The target was a nickel transport protein from Thermodesulfobacteriota.

Target sequence: MPYKSFLFTLMLLASAPLAHAHRAMVLCSDNGDNTITCQGGFSDGSSAAGVAMRIESTDKRVLMQGRMGEDSEFTFEKPRIPFVVVFDAGADHRVTLPGRQISR

Starting minibinder sequence: NPLTKEDLKDFEQLYDQMQKLAKESPKGSLAGKWLIMKHQFNRIRRIVKNSKEAFEYFIANEDKFKDVFKDDPEFLEIFDQQVKELKEEFQ

Predicted structure:
């Protein structure tokens, strides 16, 4: 019962803060050349490389899709219609950003 | 390539966005501040990638951009690291 149970408990306590701090974040800017670049990350410093990206119309048609690059960026042609950027790292880590909020 | 009026406009918009972020940024994690600053510096990289004159303009105005974050030591440290990396890329 003694130190083995104590060590197991300590290891579980040590890991809890990292799991709680894992929040998806995305920033996008208009490049001025009809492209938009988005950069992703997580609050614990984890990389967004390979995270699924979708650009959707406001009626949820997929206009474009891809994945964050190894630099945790995704660049796409600016749609001519209203759109939403979707950063999709899973149901609990999905971020949406309306295209109208993205500026130069 | 020479410094254009569009480059100057891009730097003005960058400066304005940095001022907004400095006021509105959550006082959250260091990783969040890294993401914010890295995003701004990647925009700078796109402006300067083919223009030595645009790069020199940014470096000549470095203190003006940095002063935006004067009240946040974590942003200031990240800014200095990003400037160092940018200068190394242009050597």
């Amino acid at each position: 019962m003694p130190y083995k149970s104590f060590l197991f408990t300590l290891m579980l306590l040590a890991s809890a803060p990292l799991a709680h701090a894992h929040r998806a974040m995305v920033l996008c800017s208009d490049n001025g050349d009809n492209t938009i670049t988005c950069q992703g990350g997580f609050s614990d410093g984890s990389s967004a490389a390979g995270v699924a990206m979708r650009i959707e119309s406001t009626d949820k048609r997929v206009l474009m899709q891809g994945r964050m690059g190894e630099d945790s960026e995704f660049t796409f042609e600016k749609p001519r219609i209203p759109f939403v950027v979707v950063f999709d790292a899973g149901a609990d880590h999905r971020v949406t950003l309306p295209g109208r909020q993205i500026s130069r | 390539n020479p410094l254009t009026k569009e480059d100057l406009k891009d730097f003005e918009q960058l400066y304005d966005q940095m001022q907004k972020l400095a006021k509105e940024s959550p006082k959250g994690s260091l990783a969040g501040k890294w993401l914010i600053m890295k995003h701004q510096f990647n925009r700078i990289r796109r402006i300067v990638k083919n223009s030595k004159e645009a790069f020199e303009y940014f470096i000549a105005n470095e203190d003006k951009f940095k002063d935006v974050f004067k009240d946040d030591p974590e942003f200031l440290e990240i800014f200095d690291q990003q400037v160092k990396e940018l200068k190394e890329e242009f050597q």

All structures and binding outcomes described here were predicted by computation, not measured.

## Mutant 1: K38L/R43S

Taken together, K38L/R43S appeared to disfavor predicted binding. In the binder's second helix, K38 had rested against target Q39, and R43 against target S29. With both long, positive side chains replaced, the binder could not be placed reliably, and neither mutation could be blamed alone. The starting design remained the parent sequence, the basis for the next mutant.

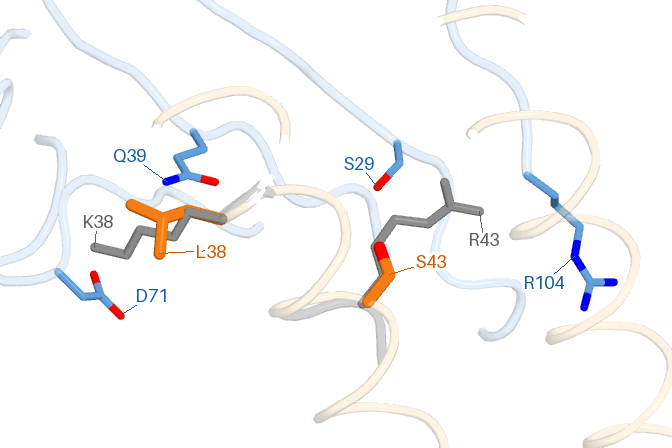
K38L/R43S laid onto the earlier pose near target S29, Q39, D71 and R104, with old side chains gray, new ones orange and target residues blue. Here and below, any dashes link polar atoms that lie close in one sampled model; the description keeps to bonds found in a majority of the models.

## Mutant 2: K9Y

The prediction classified K9Y as affinity-enhancing. In the binder's first helix, K9 had made no lasting target contact, whereas tyrosine packed against target R104. An aromatic ring can lie along arginine without lysine's charge repulsion, which may explain the gain. Binder L35 also reached target G41, and K9Y entered the parent sequence.

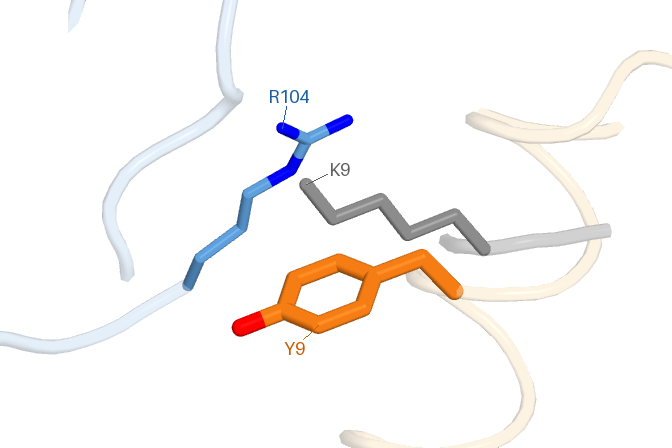
K9Y beside target R104.

## Mutant 3: D10R

After D10R, the binder showed a predicted loss in affinity relative to the parent sequence. D10, in the first helix, had formed a salt bridge with target R104; arginine only grazed target N31. Both contacts gained with K9Y also disappeared. Facing a positive residue with another positive charge was the likely problem, and D10 was retained.

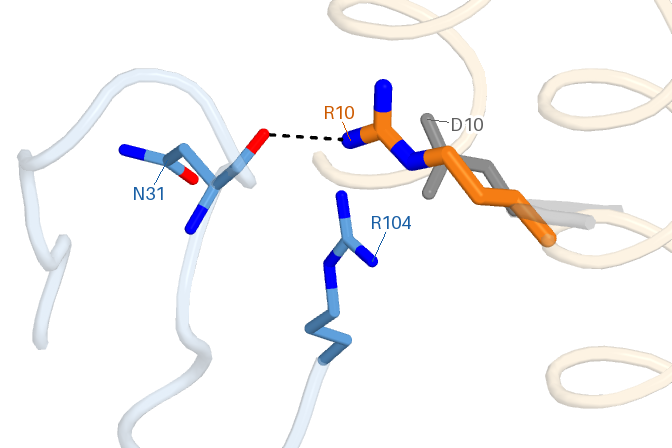
D10R with target N31 and R104.

## Mutant 4: K38Y

The K38Y mutant's modelled engagement with the target faded sharply. Lysine had packed against target Q39, but tyrosine yielded no trustworthy binding arrangement. A rigid ring may fit poorly where a flexible chain had lain, or the charge may have mattered. The mutation was dropped.

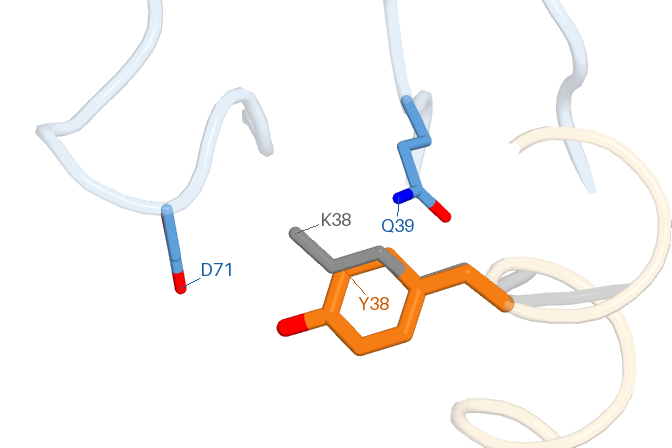
K38Y laid onto the earlier pose near target Q39 and D71.

## Mutant 5: Q13S/G32E

As a pair, Q13S/G32E appeared to favor predicted binding. In the binder's first helix, Q13 had packed against target R104, and the shorter serine hydrogen-bonded to that residue's backbone. In the second helix, G32 had scarcely reached target M25; glutamate packed against it and formed a salt bridge with target R23. Either mutation could have contributed, and both were carried forward.

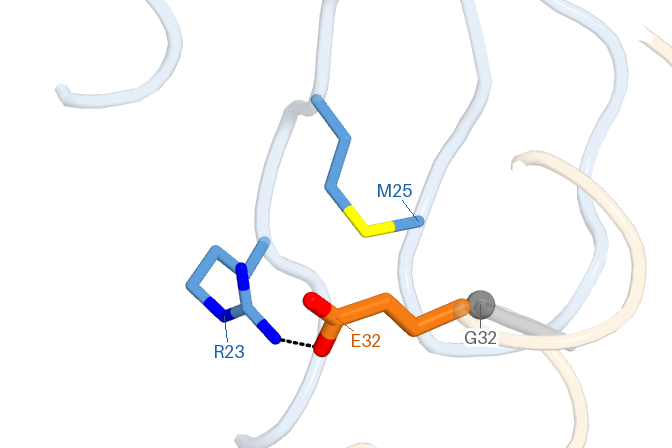
G32E with target R23 and M25.

## Mutant 6: R43H

R43H was classified as affinity-reducing in the prediction. Binder R43 had lain against target S29, whereas histidine packed against target R104, and the binder shifted on the target. The shorter, mostly neutral side chain perhaps lacked the reach or charge to preserve the earlier arrangement. The parent sequence kept R43.

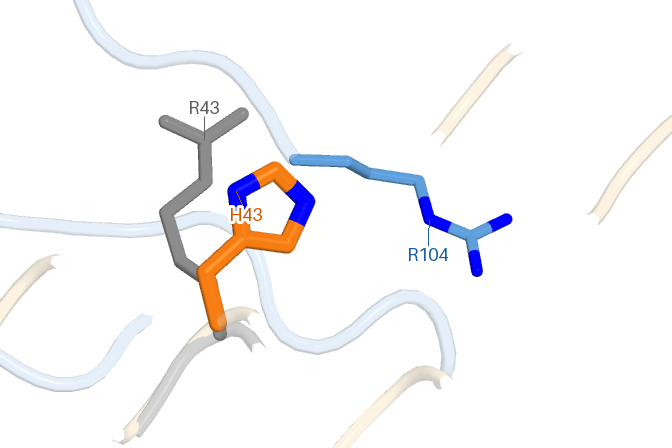
R43H near target R104, with the old binder laid onto the new pose.

## Mutant 7: A31S/L35V

After A31S/L35V, computed affinity fell below that of the parent sequence. Binder A31, in the second helix, had skimmed target residues F42 to G45, and serine added a hydrogen bond to the G45 backbone. However, binder L35 had spanned target M25, L27, Q39, G40 and G41, while valine reached only G41.

Binder I36 gained contact with target M25, but binder H39 lost a hydrogen bond to target Q39. Poorer coverage of the target's strands plausibly outweighed the gains, although the mutations were not separated. Neither was kept.

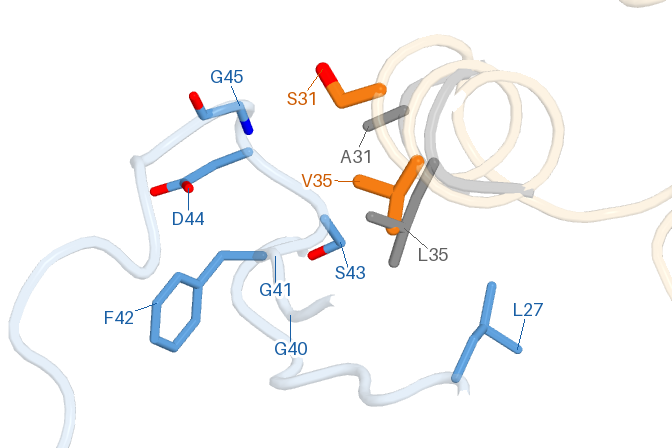
A31S/L35V with target L27 and the stretch from G40 to G45.

## Mutant 8: A31L/L35R

With A31L/L35R, predicted engagement weakened greatly. No dependable complex emerged to compare with the light contacts of binder A31 and the broad packing of L35. Leucine may have crowded the target loop, and arginine may have brought a charge onto a largely nonpolar patch. The parent sequence was unchanged.

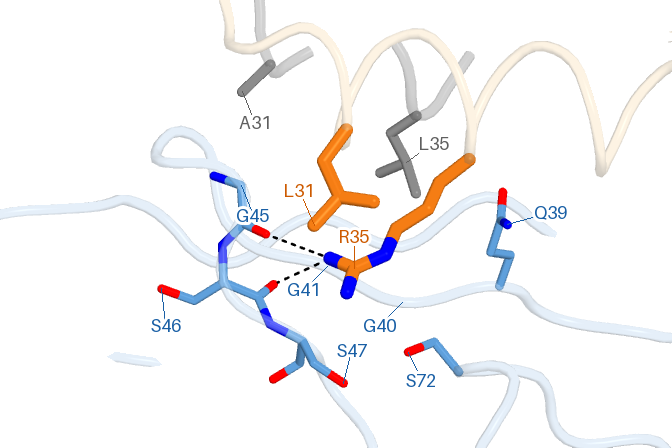
A31L/L35R near target Q39, G40, G41 and G45.

## Mutant 9: H39L

Taken on its own, H39L appeared to disfavor predicted binding strongly. From the second helix, H39 had packed against target L27, C28 and Q39 while hydrogen-bonding to target S29 and Q39. Leucine left the binder's placement uncertain. Its side chain offers similar bulk but no hydrogen bonds, suggesting that this site needed histidine's polarity or flat shape. H39 stayed.

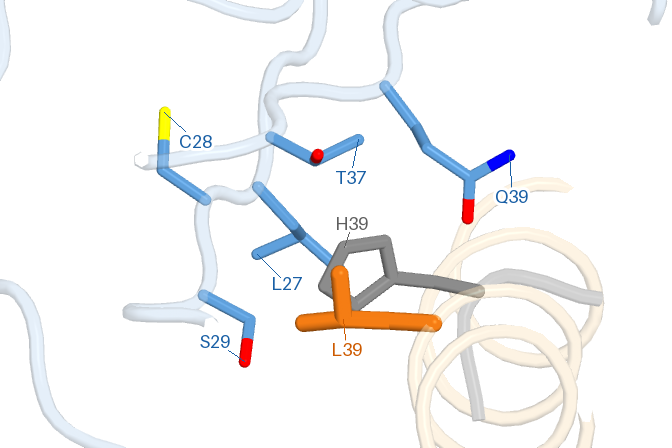
H39L among target L27, C28, S29, T37 and Q39.

## Mutant 10: E6K

The prediction classified E6K as roughly affinity-neutral. In the first helix, E6 had formed a salt bridge with target R104; lysine put a like charge nearby, and binder S13 lost its hydrogen bond to the R104 backbone. These contacts did not explain why so little changed, a reminder that a modelled salt bridge need not be important. E6K was not adopted.

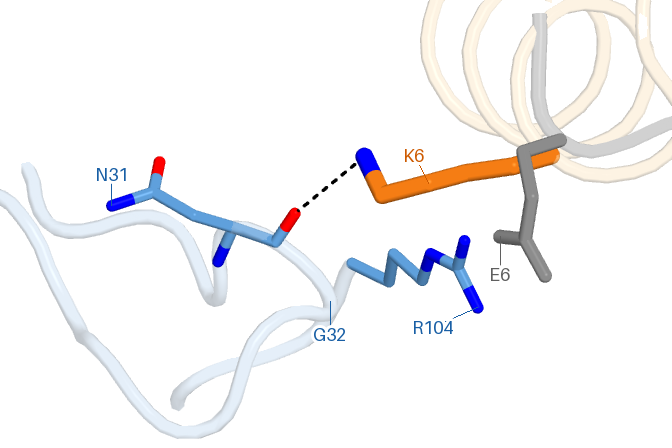
E6K with target N31, G32 and R104.

## Mutant 11: E32K

After E32K, the binder was expected to lose affinity relative to the parent sequence. Lysine preserved the packing against target M25 but lost the salt bridge to target R23. Binder H39 also lost its hydrogen bonds to target Q39, though binder N42 gained one, and binder L35 left target G41. The result suggested that negative charge mattered here beyond packing, and E32 was retained.

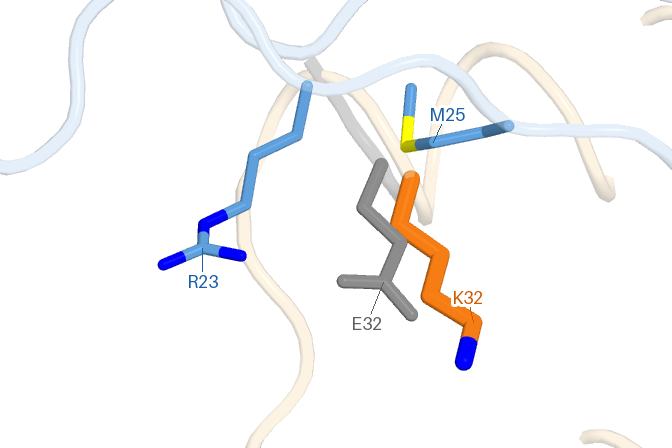
E32K beside target R23 and M25.

## Mutant 12: R43S/R46K

The R43S/R46K mutant's engagement likely faded, according to the prediction. Binder position 43 exchanged packing against target S29 for a glancing contact with target R104. Further along the second helix, R46 had hydrogen-bonded to target N31, packed against T37 and formed a salt bridge with E73; lysine made only hydrogen bonds to target S29 and N31. Binder S13, L35 and H39 lost contacts too, so the shorter side chains may have loosened the wider interface. The pair was discarded.

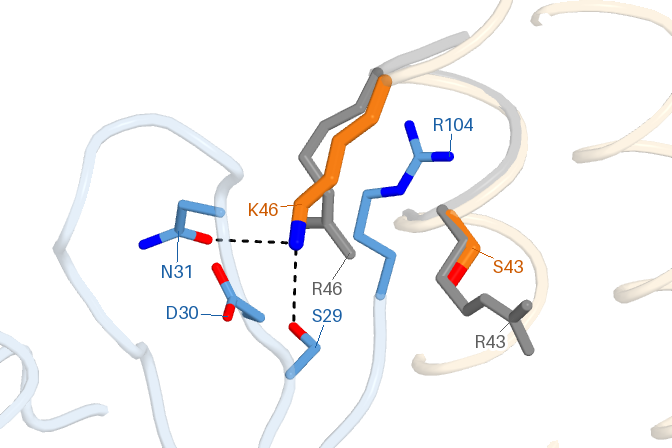
R43S/R46K near target S29, D30, N31 and R104, with the old binder laid onto the new pose.

## Mutant 13: G28F

By itself, G28F appeared to favor predicted binding. G28, in the loop between the binder's first and second helices, had no consistent target partner. Phenylalanine packed against target M25, which binder I36 now contacted as well. Methionine pairs well with aromatic rings, so a fuller hydrophobic cluster was a reasonable explanation. G28F joined the parent sequence.

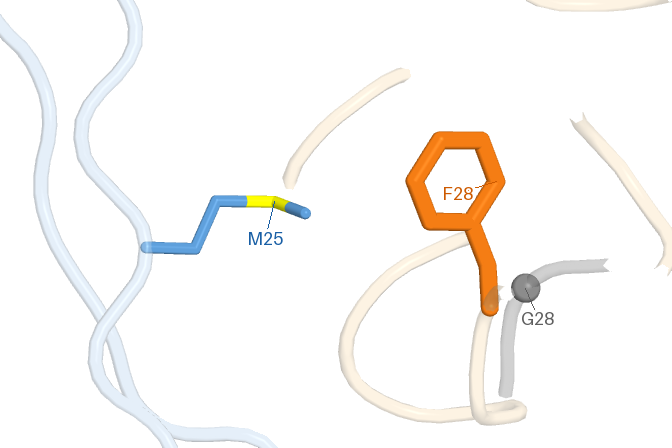
G28F beside target M25.

## Mutant 14: Y9K/Q17D

Y9K/Q17D was classified as affinity-enhancing by the computation. Restoring binder K9 removed the tyrosine's packing against target R104. Also in the first helix, Q17 had lacked a stable contact, and aspartate just brushed target S103. Elsewhere, binder S29 gained packing against target S43 and binder N42 a hydrogen bond to target Q39, while binder R46 lost one to target N31.

Because tyrosine had helped earlier, D17 was a tempting explanation, but it was never tested alone and its faint contact did not account for the gain. Both mutations were carried forward.

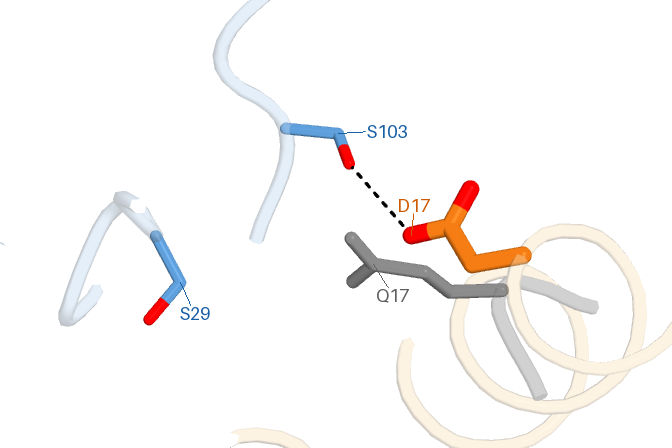
Q17D with target S29 and S103.

## Mutant 15: I36M/R43E

After I36M/R43E, the binder showed a large predicted loss in affinity. In the second helix, I36 had packed against target M25 and L27, while R43 had contacted target S29 and hydrogen-bonded to the backbone of target R104. The mutant had no reliable docked structure. Reshaped hydrophobic packing, charge reversal or both could have been responsible, and neither mutation was kept.

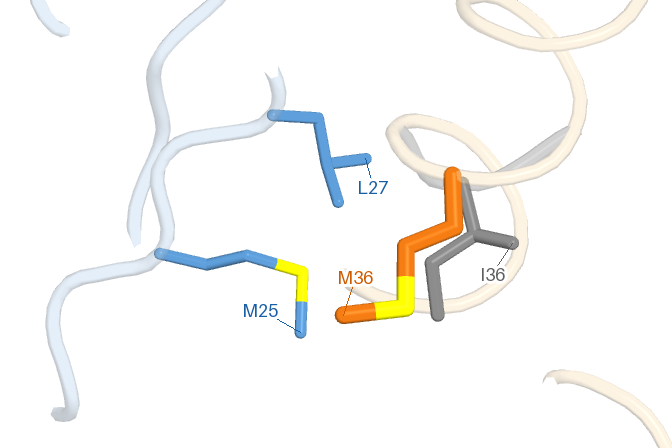
I36M laid onto the earlier pose near target M25 and L27.

## Mutant 16: L35Y

The L35Y mutant's modelled engagement dropped steeply. Leucine had covered target M25, Q39, G40 and G41; tyrosine contacted M25, G41 and F42 and hydrogen-bonded to the F42 backbone. Meanwhile, binder D10, I36 and H39 lost packing against target R104, L27 and Q39, respectively. The larger ring seemed to gain its hydrogen bond at the expense of the surrounding fit. L35 stayed.

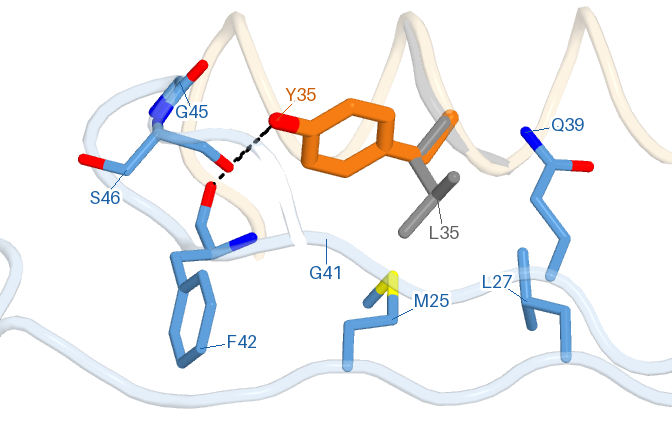
L35Y near target M25, L27, Q39, G41 and F42.

## Mutant 17: L35K

Taken alone, L35K appeared to disfavor predicted binding severely. Leucine's packing across the target's strands gave way to a complex too uncertain to interpret. Burying a charge against methionine and glycines would be costly, and the valine and tyrosine mutants suggested that shape mattered here too. The parent sequence again kept L35.

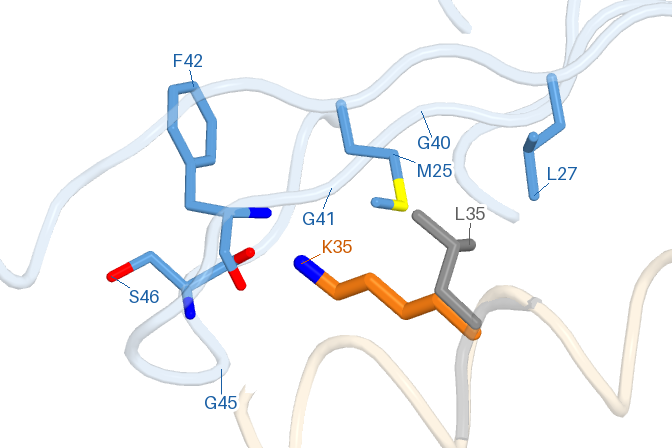
L35K laid onto the earlier pose near target M25, L27, G40 and G41.

## Mutant 18: K27E

The prediction classified K27E as about affinity-neutral. K27, at the end of the first helix, had made a backbone hydrogen bond with target R23, which glutamate only grazed. Binder H39 gained packing against target S29, and binder R46 a hydrogen bond to it, perhaps compensating. A nearby opposite charge did not guarantee a salt bridge, and K27E was not adopted.

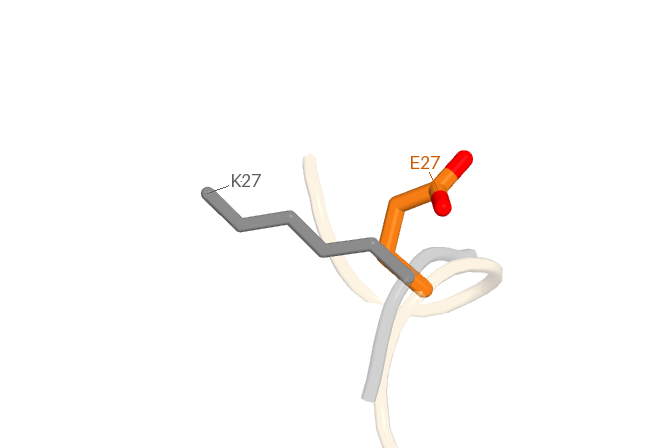
Close-up of K27E, with no target residue near enough to be drawn.

## What the predictions favored

The best design overall was mutant 14, which differed from the start by Q13S/Q17D/G28F/G32E. It was predicted to bind far better than the starting design, with a confidently modelled interface.

Final sequence: NPLTKEDLKDFESLYDDMQKLAKESPKFSLAEKWLIMKHQFNRIRRIVKNSKEAFEYFIANEDKFKDVFKDDPEFLEIFDQQVKELKEEFQ

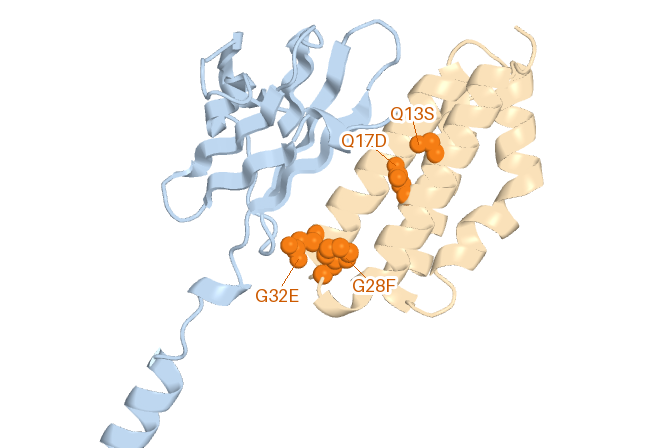
The final complex, with the target pale blue, the binder pale orange and side chains that differ from the start as orange spheres.

At the center of the interface, the predictions favored a binder helix fitted closely against the target's strands. Binder position 35 called for leucine over target M25, Q39, G40 and G41, with hydrophobic I36 covering target M25 and L27 and aromatic F28 adding to the cluster around M25. At binder position 39, they preferred histidine, which could both pack and hydrogen-bond to target Q39, a partner it shared with binder N42.

Around this center, the predictions favored acidic binder residues at positions 10 and 32, facing target R104 and R23. Arginine suited binder position 43, where it reached target S29 and the R104 backbone. Binder K38 and R46 also seemed worth preserving, although R46 was changed only in a pair. The same caution applied to the benefits of binder S13 and D17.

The changes to avoid in the binder were charged or aromatic residues at position 35, and probably smaller ones, along with leucine at 39, tyrosine at 38, positive charge at 10 or 32, and shorter side chains at 43. Charge reversals at 6 and 27 made little predicted difference, so the value of matching charges depended on where they sat.